The target was the ribosomal silencing factor RsfS from a Spirochaetaceae bacterium.

Target sequence: MEQLSDREQIMDCARLLAEHKGEQTIALYVGAVCSFTDYIVITTANSSGHARGLQNHLQQFLHERGLTPLNGYKRHEESSWNLVDLGFAVVHIMSREAREFYELENLWFSGDEVFRSPAG

Starting nanobody, numbered sequentially along the chain: QVKLEESGGGSVQAGGSLRLSCAASGHTSSLILRGWFRQVPGKEREGVARIIIIVGYAWYADSVRDRFTISQDNAKNTVYLQMNSLKLEDTAIYYCTLYGELSDSDPGPKDVWGQGTQVTVSS

Computed backbone of the complex, before any changes:
Amino acid sequence: MEQLSDREQIMDCARLLAEHKGEQTIALYVGAVCSFTDYIVITTANSSGHARGLQNHLQQFLHERGLTPLNGYKRHEESSWNLVDLGFAVVHIMSREAREFYELENLWFSGDEVFRSPAG
Amino acid sequence: QVKLEESGGGSVQAGGSLRLSCAASGHTSSLILRGWFRQVPGKEREGVARIIIIVGYAWYADSVRDRFTISQDNAKNTVYLQMNSLKLEDTAIYYCTLYGELSDSDPGPKDVWGQGTQVTVSS
């Protein structure tokens, strides 16, 4: 067993986002069908302020777990779609509008669901 | 059917530059990622650069950061890898890749890989 397994880390990450009111939070294992990453986490923010809050909570979680994003946190004015690349996983914090428009969870149809928030 | 065609590889002296191109042909619906991997014979493939199409986020391996730039031309459905200040250690087969939903009738994301293009850096 690895130290903290990637699956356990991602389930904890998704739970964190859901606990801070990220709507329809899901996590999927995609490693069998994707060469770029093993896990995808998607959550929905209801405002730019909420998206920033989710990002701040995620940053603290990653720091506490010794996880460093590969993309760093670039200063972006994005409020509709924010991405954190961990290598083994990618976390998407999206507005409801962007999530509906791009239908990202449908693109990950072949993935195995490892977490889904109660509201989702 | 989506196909990737790489071009721009070849031989160059250390310190030189090359630009790789990767044109996608065929129907593409919802692309998520495009990128470049490289492989030195006898070693595992390693990621070099990738771009998340919708948000334009570009990631680079530490060994190429500030020397390589990934970009895209939406009109040509092509991504580029501009490689500057090339070093002997950059010698490898470079593969372009694309990940996303490629057909409305066959839903679900797919990986597509090019055939690879040789880049050789000599002293």
């Amino acid at each position: 067993m690895e130290q903290l397994s990637d699956r356990e880390q991602i389930m904890d990450c998704a739970r964190l986002l859901a606990e801070h009111k990220g709507e329809q939070t899901i996590a999927l294992y995609v490693g069998a069908v994707c060469s770029f990453t093993d896990y995808i986490v998607i959550t929905t923010a209801n405002s730019s302020g909420h998206a920033r809050g989710l990002q701040n909570h995620l940053q603290q979680f990653l720091h506490e777990r010794g996880l460093t994003p590969l993309n760093g946190y670039k200063r972006h004015e994005e409020s509709s779609w924010n991405l954190v690349d961990l290598g083994f996983a990618v976390v998407h914090i999206m507005s409801r509008e962007a999530r509906e428009f791009y239908e990202l969870e449908n693109l990950w149809f072949s993935g195995d669901e490892v977490f889904r928030s109660p509201a989702g | 059917q989506v196909k990737l065609e790489e071009s721009g590889g070849g031989s160059v002296q250390a310190g030189g530059s090359l630009r790789l191109s990767c044109a996608a042909s065929g129907h593409t619906s919802s692309l998520i990622l495009r990128g470049w991997f490289r492989q030195v014979p006898g070693k595992e493939r390693e990621g070099v650069a990738r771009i998340i199409i919708i948000v334009g986020y570009a990631w680079y391996a530490d060994s190429v950061r500030d020397r390589f730039t990934i970009s895209q031309d939406n009109a040509k459905n092509t991504v580029y890898l501009q490689m500057n200040s090339l070093k002997l250690e950059d010698t490898a087969i470079y593969y372009c890749t694309l990940y996303g939903e490629l057909s409305d009738s066959d839903p679900g994301p797919k990986d597509v890989w090019g055939q690879g293009t040789q880049v050789t850096v000599s002293s």

All structures and effects on binding reported here came from computation rather than experiment.

## Trial 1: Asp111His

Asp111His swapped an acidic side chain in the nanobody's CDR3 for an imidazole ring. The starting design had no reliably predicted position on the target, so Asp111 had no known partners.

The variant scored below the starting design, which remained the reference. It could not be placed with confidence either, leaving no contacts to explain the drop.

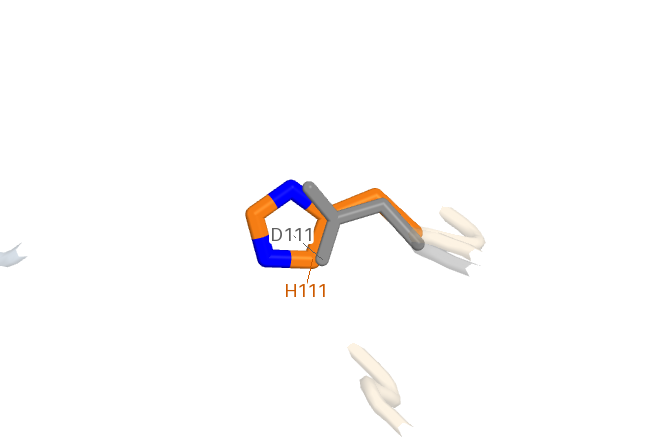
Asp111His, with the old binder laid onto the new pose, the old side chain gray and the new one orange; target residues are blue in close-ups, but none is near enough to appear here. Throughout, dashed lines are the polar contacts of just the one model drawn; only those that persist from model to model count as bonds in the text.

## Trial 2: Ile52Tyr and Val55Pro

Ile52Tyr and Val55Pro put an aromatic ring and a backbone-restricting proline into CDR2. With the reference still unplaced, neither old residue had contacts to report.

The pair scored above the reference and was carried forward. A defined binding mode emerged, with Tyr52 against target Leu83 and Pro55 against target Trp81 and Leu83. Both rings plausibly suited this hydrophobic stretch of strand, and proline may also have steadied the loop. Their separate contributions were not tested.

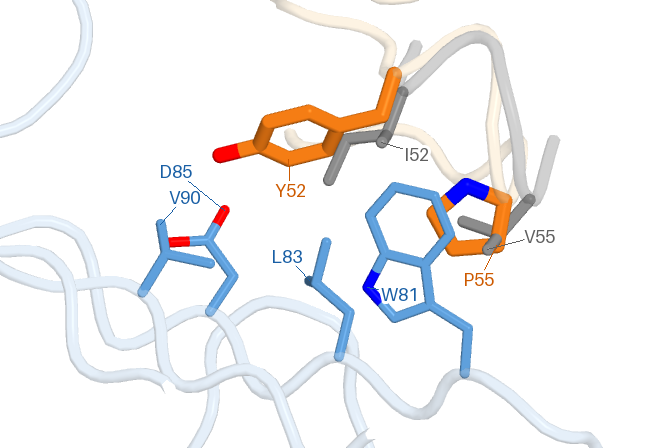
Val55Pro and Ile52Tyr with target Trp81, Leu83, Asp85 and Val90.

## Trial 3: Arg50Ile and Tyr99His

Arg50Ile removed a CDR2 side chain that formed a salt bridge with target Asp85, lay against target Phe36 and hydrogen-bonded to its backbone. Tyr99His shrank a CDR3 residue that contacted target Val33, Cys34, Phe36, Leu107 and Trp108 and hydrogen-bonded to the Leu107 backbone.

This design scored far below the reference, and its placement became uncertain. Isoleucine could supply neither arginine's charge nor its hydrogen bonds, while histidine was shorter and more polar than tyrosine. Either change could have undone the interface.

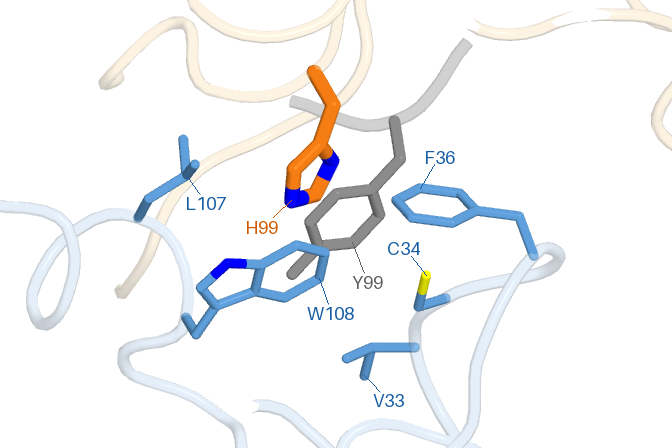
Tyr99His with target Val33, Cys34, Phe36, Leu107 and Trp108.

## Trial 4: Leu98Arg and Gly100Glu

Leu98Arg and Gly100Glu placed charges on either side of the binder's Tyr99. Leu98 had only grazed target Phe36, and Gly100 had made similarly light contact with target Leu107.

The mutations scored below the reference and were dropped. Arg98 still only brushed Phe36, and Glu100 found no consistent partner. Elsewhere, binder Thr97 gained contact with target Phe36, and binder Asp111 formed a backbone-to-backbone hydrogen bond with target Val33. These gains did not explain the decline, though unpaired charges near a hydrophobic patch may have been costly.

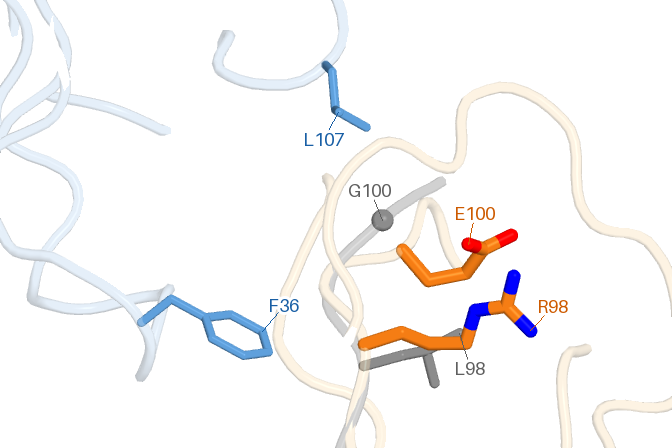
Leu98Arg and Gly100Glu with target Phe36 and Leu107.

## Trial 5: Tyr57Ser and Tyr99Phe

Tyr57Ser removed a CDR2 ring that rested against target Asn71, Leu83 and Asp85 and hydrogen-bonded to Asp85. Tyr99Phe deleted only the hydroxyl from the residue lying among target Val33, Cys34, Phe36, Leu107 and Trp108.

Together they scored far below the reference, with no dependable binding mode. Phenylalanine could not make a side-chain hydrogen bond to the target's Leu107 backbone, which was one possible cause. This trial alone could not separate that from the loss of the ring at position 57.

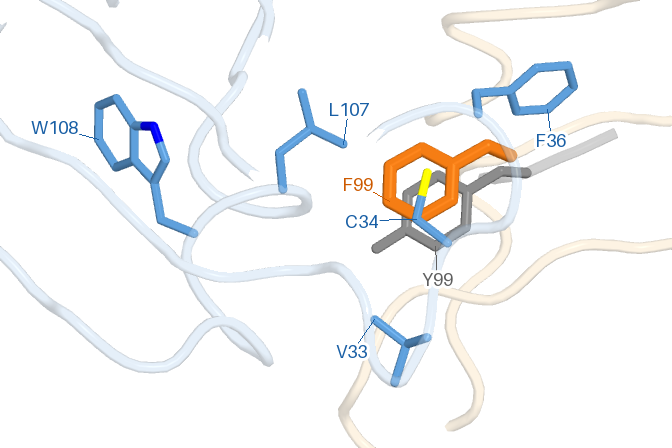
Tyr99Phe with target Val33, Cys34, Phe36, Leu107 and Trp108.

## Trial 6: Gly35Met and Pro55Ile

Gly35Met added a long side chain at a CDR1 position that just reached target Phe36. Pro55Ile replaced the proline that sat against target Trp81 and Leu83.

The result scored far below the reference and could no longer be positioned reliably. Methionine may have crowded the space beside Phe36. Isoleucine was still hydrophobic but lacked proline's hold on the backbone, so a change in CDR2 shape was also possible.

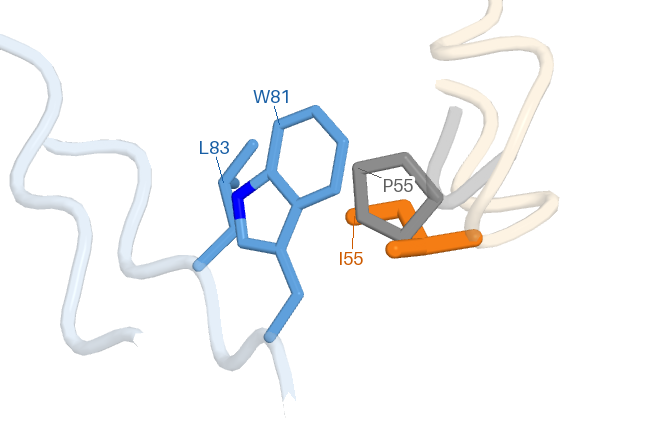
Pro55Ile with target Trp81 and Leu83.

## Trial 7: Leu33Tyr and Tyr99Arg

Leu33Tyr enlarged a CDR1 residue that touched target Phe36 and Trp108. Tyr99Arg replaced the CDR3 ring that shared those partners and hydrogen-bonded to the target's Leu107 backbone.

Scoring far below the reference, this variant had no trustworthy predicted interface. Arginine could donate hydrogen bonds, but its charge probably suited the nonpolar surroundings poorly. The added bulk at position 33 may also have interfered.

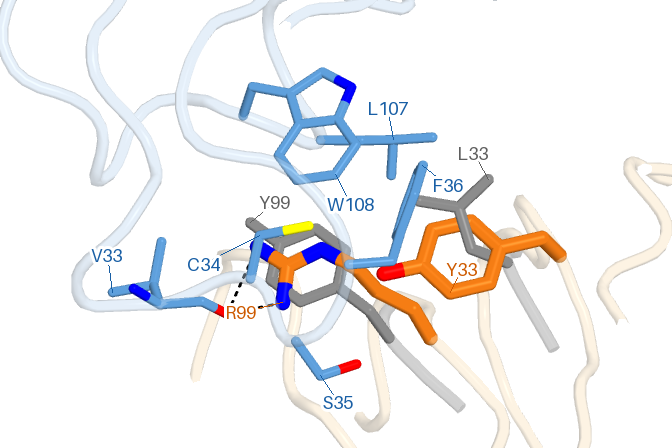
Tyr99Arg and Leu33Tyr with target Val33, Cys34, Ser35, Phe36, Leu107 and Trp108.

## Trial 8: Gly35Ile and Asp111Trp

Gly35Ile introduced a branched side chain where the binder skimmed target Phe36. Asp111Trp replaced an aspartate that, in the reference, touched target Cys34 and hydrogen-bonded to both the backbone and side chain of target Ser35.

The combination scored far below the reference, and the prediction did not settle on a binding mode. Tryptophan could not stand in for a small carboxylate that accepted hydrogen bonds, and isoleucine may not have fitted in glycine's place. The two effects could not be told apart.

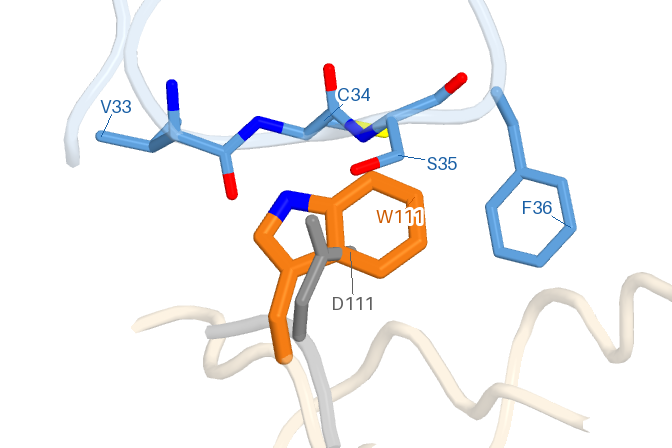
Asp111Trp, laid onto the earlier design's pose, with target Val33, Cys34, Ser35 and Phe36.

## Trial 9: Tyr99Val

Tyr99Val was made alone. The tyrosine had spanned the target's Val33, Cys34 and Phe36 on one segment and its Leu107 and Trp108 on another.

Valine scored far below the reference, and the nanobody's position was again unresolved. This showed that a change at position 99 was enough to lose the modelled interface. A short hydrophobic side chain presumably could neither bridge the two segments nor replace the hydrogen bond to Leu107.

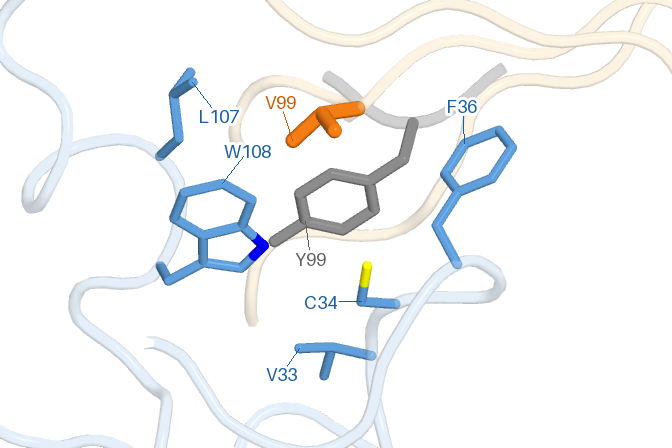
Tyr99Val with target Val33, Cys34, Phe36, Leu107 and Trp108.

## Trial 10: Leu33Tyr and Tyr99Ile

Leu33Tyr and Tyr99Ile exchanged aliphatic and aromatic character between two binder positions that both contacted target Phe36 and Trp108.

The exchange scored far below the reference and gave no credible placement. A tyrosine in CDR1 evidently did not make up for the one removed from CDR3. Since isoleucine shared valine's lack of a ring and hydroxyl, position 99 could have accounted for the result, and the effect of Leu33Tyr stayed unknown.

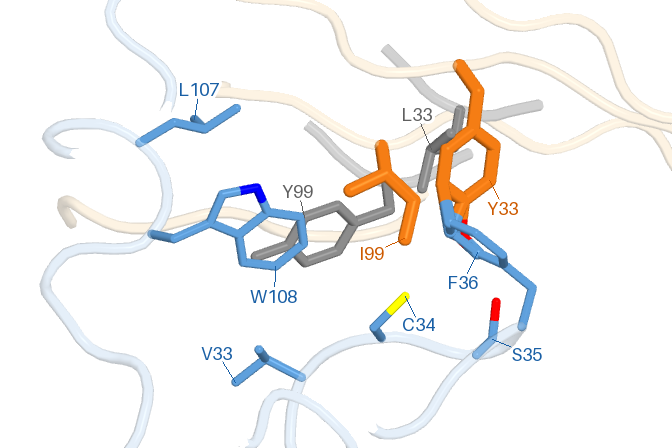
Tyr99Ile and Leu33Tyr with target Val33, Cys34, Ser35, Phe36, Leu107 and Trp108.

## Trial 11: Leu98Ile

Leu98Ile moved the branch point of a CDR3 side chain that had only marginal contact with target Phe36.

It scored below the reference and was not kept. Ile98 made no lasting target contact, and the CDR1 contacts shifted. Binder Leu31 lost target Trp81 and Leu104, binder Leu33 lost target Trp108, and binder Ile32 picked up Trp81. Leu98 may therefore have helped position the neighboring loop, which could also have mattered when arginine replaced it.

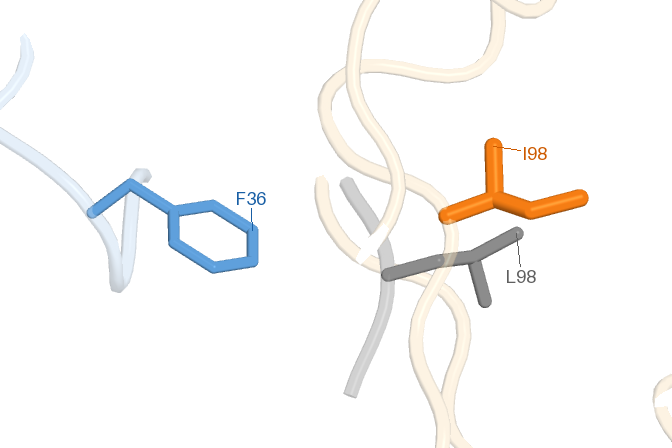
Leu98Ile with target Phe36.

## Trial 12: Gly35Ser

Gly35Ser added a small polar side chain to the CDR1 glycine at the edge of target Phe36.

Even this modest addition scored far below the reference and left the complex poorly defined. Glycine's faint contact did not itself explain so large an effect. Taken with the methionine and isoleucine variants, the result suggested that there was no room for a side chain here, or that the backbone needed glycine's freedom.

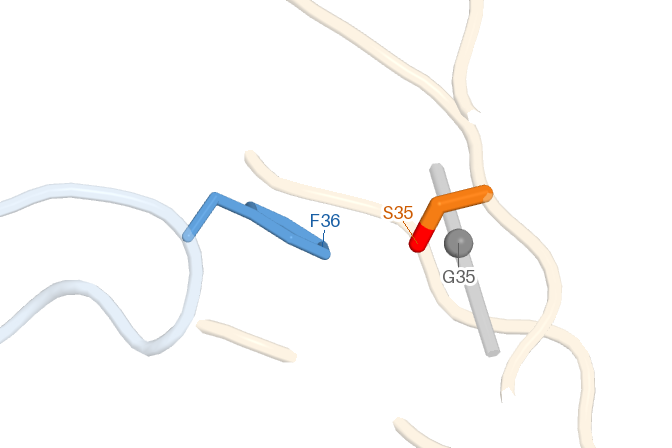
Gly35Ser with target Phe36.

## Trial 13: Leu33Ile and Tyr57Ser

Leu33Ile reshaped the CDR1 side chain touching target Phe36 and Trp108. Tyr57Ser removed the CDR2 ring that contacted target Asn71, Leu83 and Asp85, along with its hydrogen bond to Asp85.

This pair scored far above the reference and replaced it. Ile33 kept both aromatic partners, and Ser57 hydrogen-bonded to target Asn71. Binder Tyr52 and Trp59 now reached target Asp85, while binder Arg50 gained a hydrogen bond to the target's Gly87 backbone. The smaller serine may have let CDR2 settle closer, though neither mutation could be credited alone. Because Ser57 was tolerated here, Tyr99Phe became the likelier cause of the drop in trial 5.

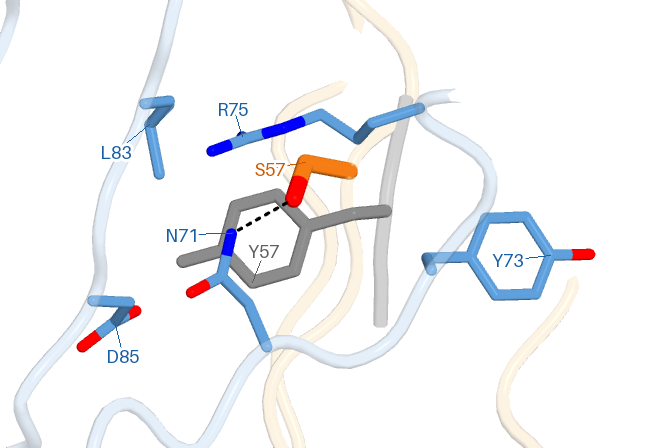
Tyr57Ser with target Asn71, Tyr73, Arg75, Leu83 and Asp85.

## Trial 14: Arg50Ile and Tyr99Trp

Arg50Ile removed the salt bridge to target Asp85 and the hydrogen bonds to the target's Phe36 and Gly87 backbones. Tyr99Trp enlarged the ring that contacted target Cys34, Phe36, Leu107 and Trp108 and hydrogen-bonded to Leu107.

Against the updated reference the variant scored far below, with no reliable placement. Tryptophan's hydrogen-bond donor sat differently from tyrosine's and may have missed Leu107. However, losing arginine's polar network could have been sufficient by itself.

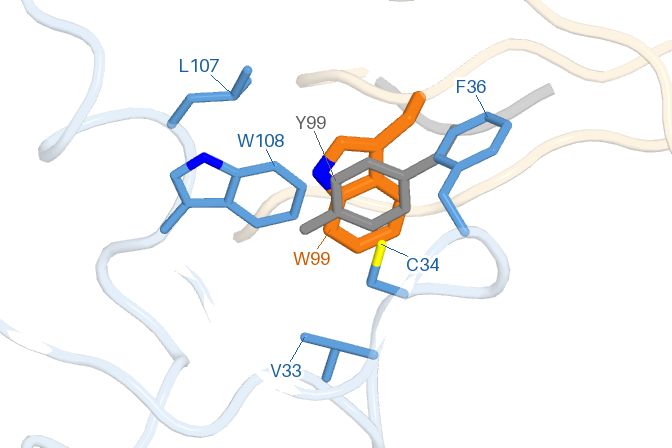
Tyr99Trp with target Val33, Cys34, Phe36, Leu107 and Trp108.

## Trial 15: Gly56Pro

Gly56Pro put a second proline into CDR2, directly after Pro55. The glycine had no persistent contact with the target.

The mutation scored above the reference and was retained. Pro56 had no stable target partner either, so direct contacts did not explain the gain. It may have stiffened the loop in a shape suited to the target's Trp81 and Leu83.

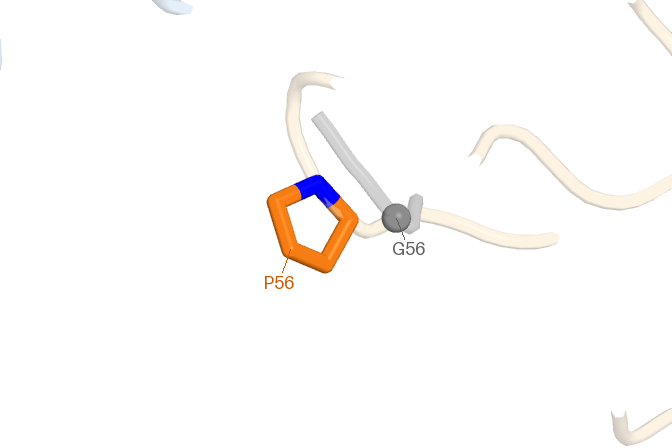
Gly56Pro, with no target residue close enough to be drawn.

## Overall design and target preferences

The best design carried Leu33Ile, Ile52Tyr, Val55Pro, Gly56Pro and Tyr57Ser. It scored far above the starting nanobody, and its interface was predicted with confidence.

Final sequence: QVKLEESGGGSVQAGGSLRLSCAASGHTSSLIIRGWFRQVPGKEREGVARIYIIPPSAWYADSVRDRFTISQDNAKNTVYLQMNSLKLEDTAIYYCTLYGELSDSDPGPKDVWGQGTQVTVSS

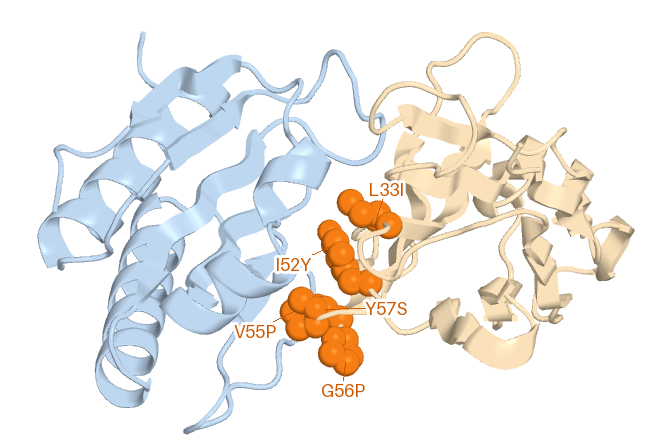
The whole final complex, with the target pale blue, the binder pale orange and the side chains that differ from the start as orange spheres.

The predictions favored hydrophobic cover for two target patches. Around target Phe36, Leu107 and Trp108, this came from binder Tyr99 and Ile33, supported by Phe37, Thr97 and Pro109. Position 99 appeared to need both a ring and a hydroxyl, as every variant lacking that tyrosine lost its defined interface, although only valine was tested alone. Target Trp81 and Leu83 were covered by binder Leu31, Tyr52, Ile54 and Pro55.

Specific polar partners accompanied these contacts. Binder Arg50 paired with target Asp85 and the Phe36 and Gly87 backbones, binder Tyr52 also hydrogen-bonded to Asp85, and binder Asp111 hydrogen-bonded to target Ser35. Designs with hydrophobic replacements at 50 or 111 fared poorly, always alongside another mutation.

Among binder residues with little or no direct contact, the predictions favored glycine at 35, leucine at 98 and proline at 56, with a small serine at 57 in combination with Ile33. They argued against adding a side chain at 35, flanking Tyr99 with charges, or replacing Tyr99 itself.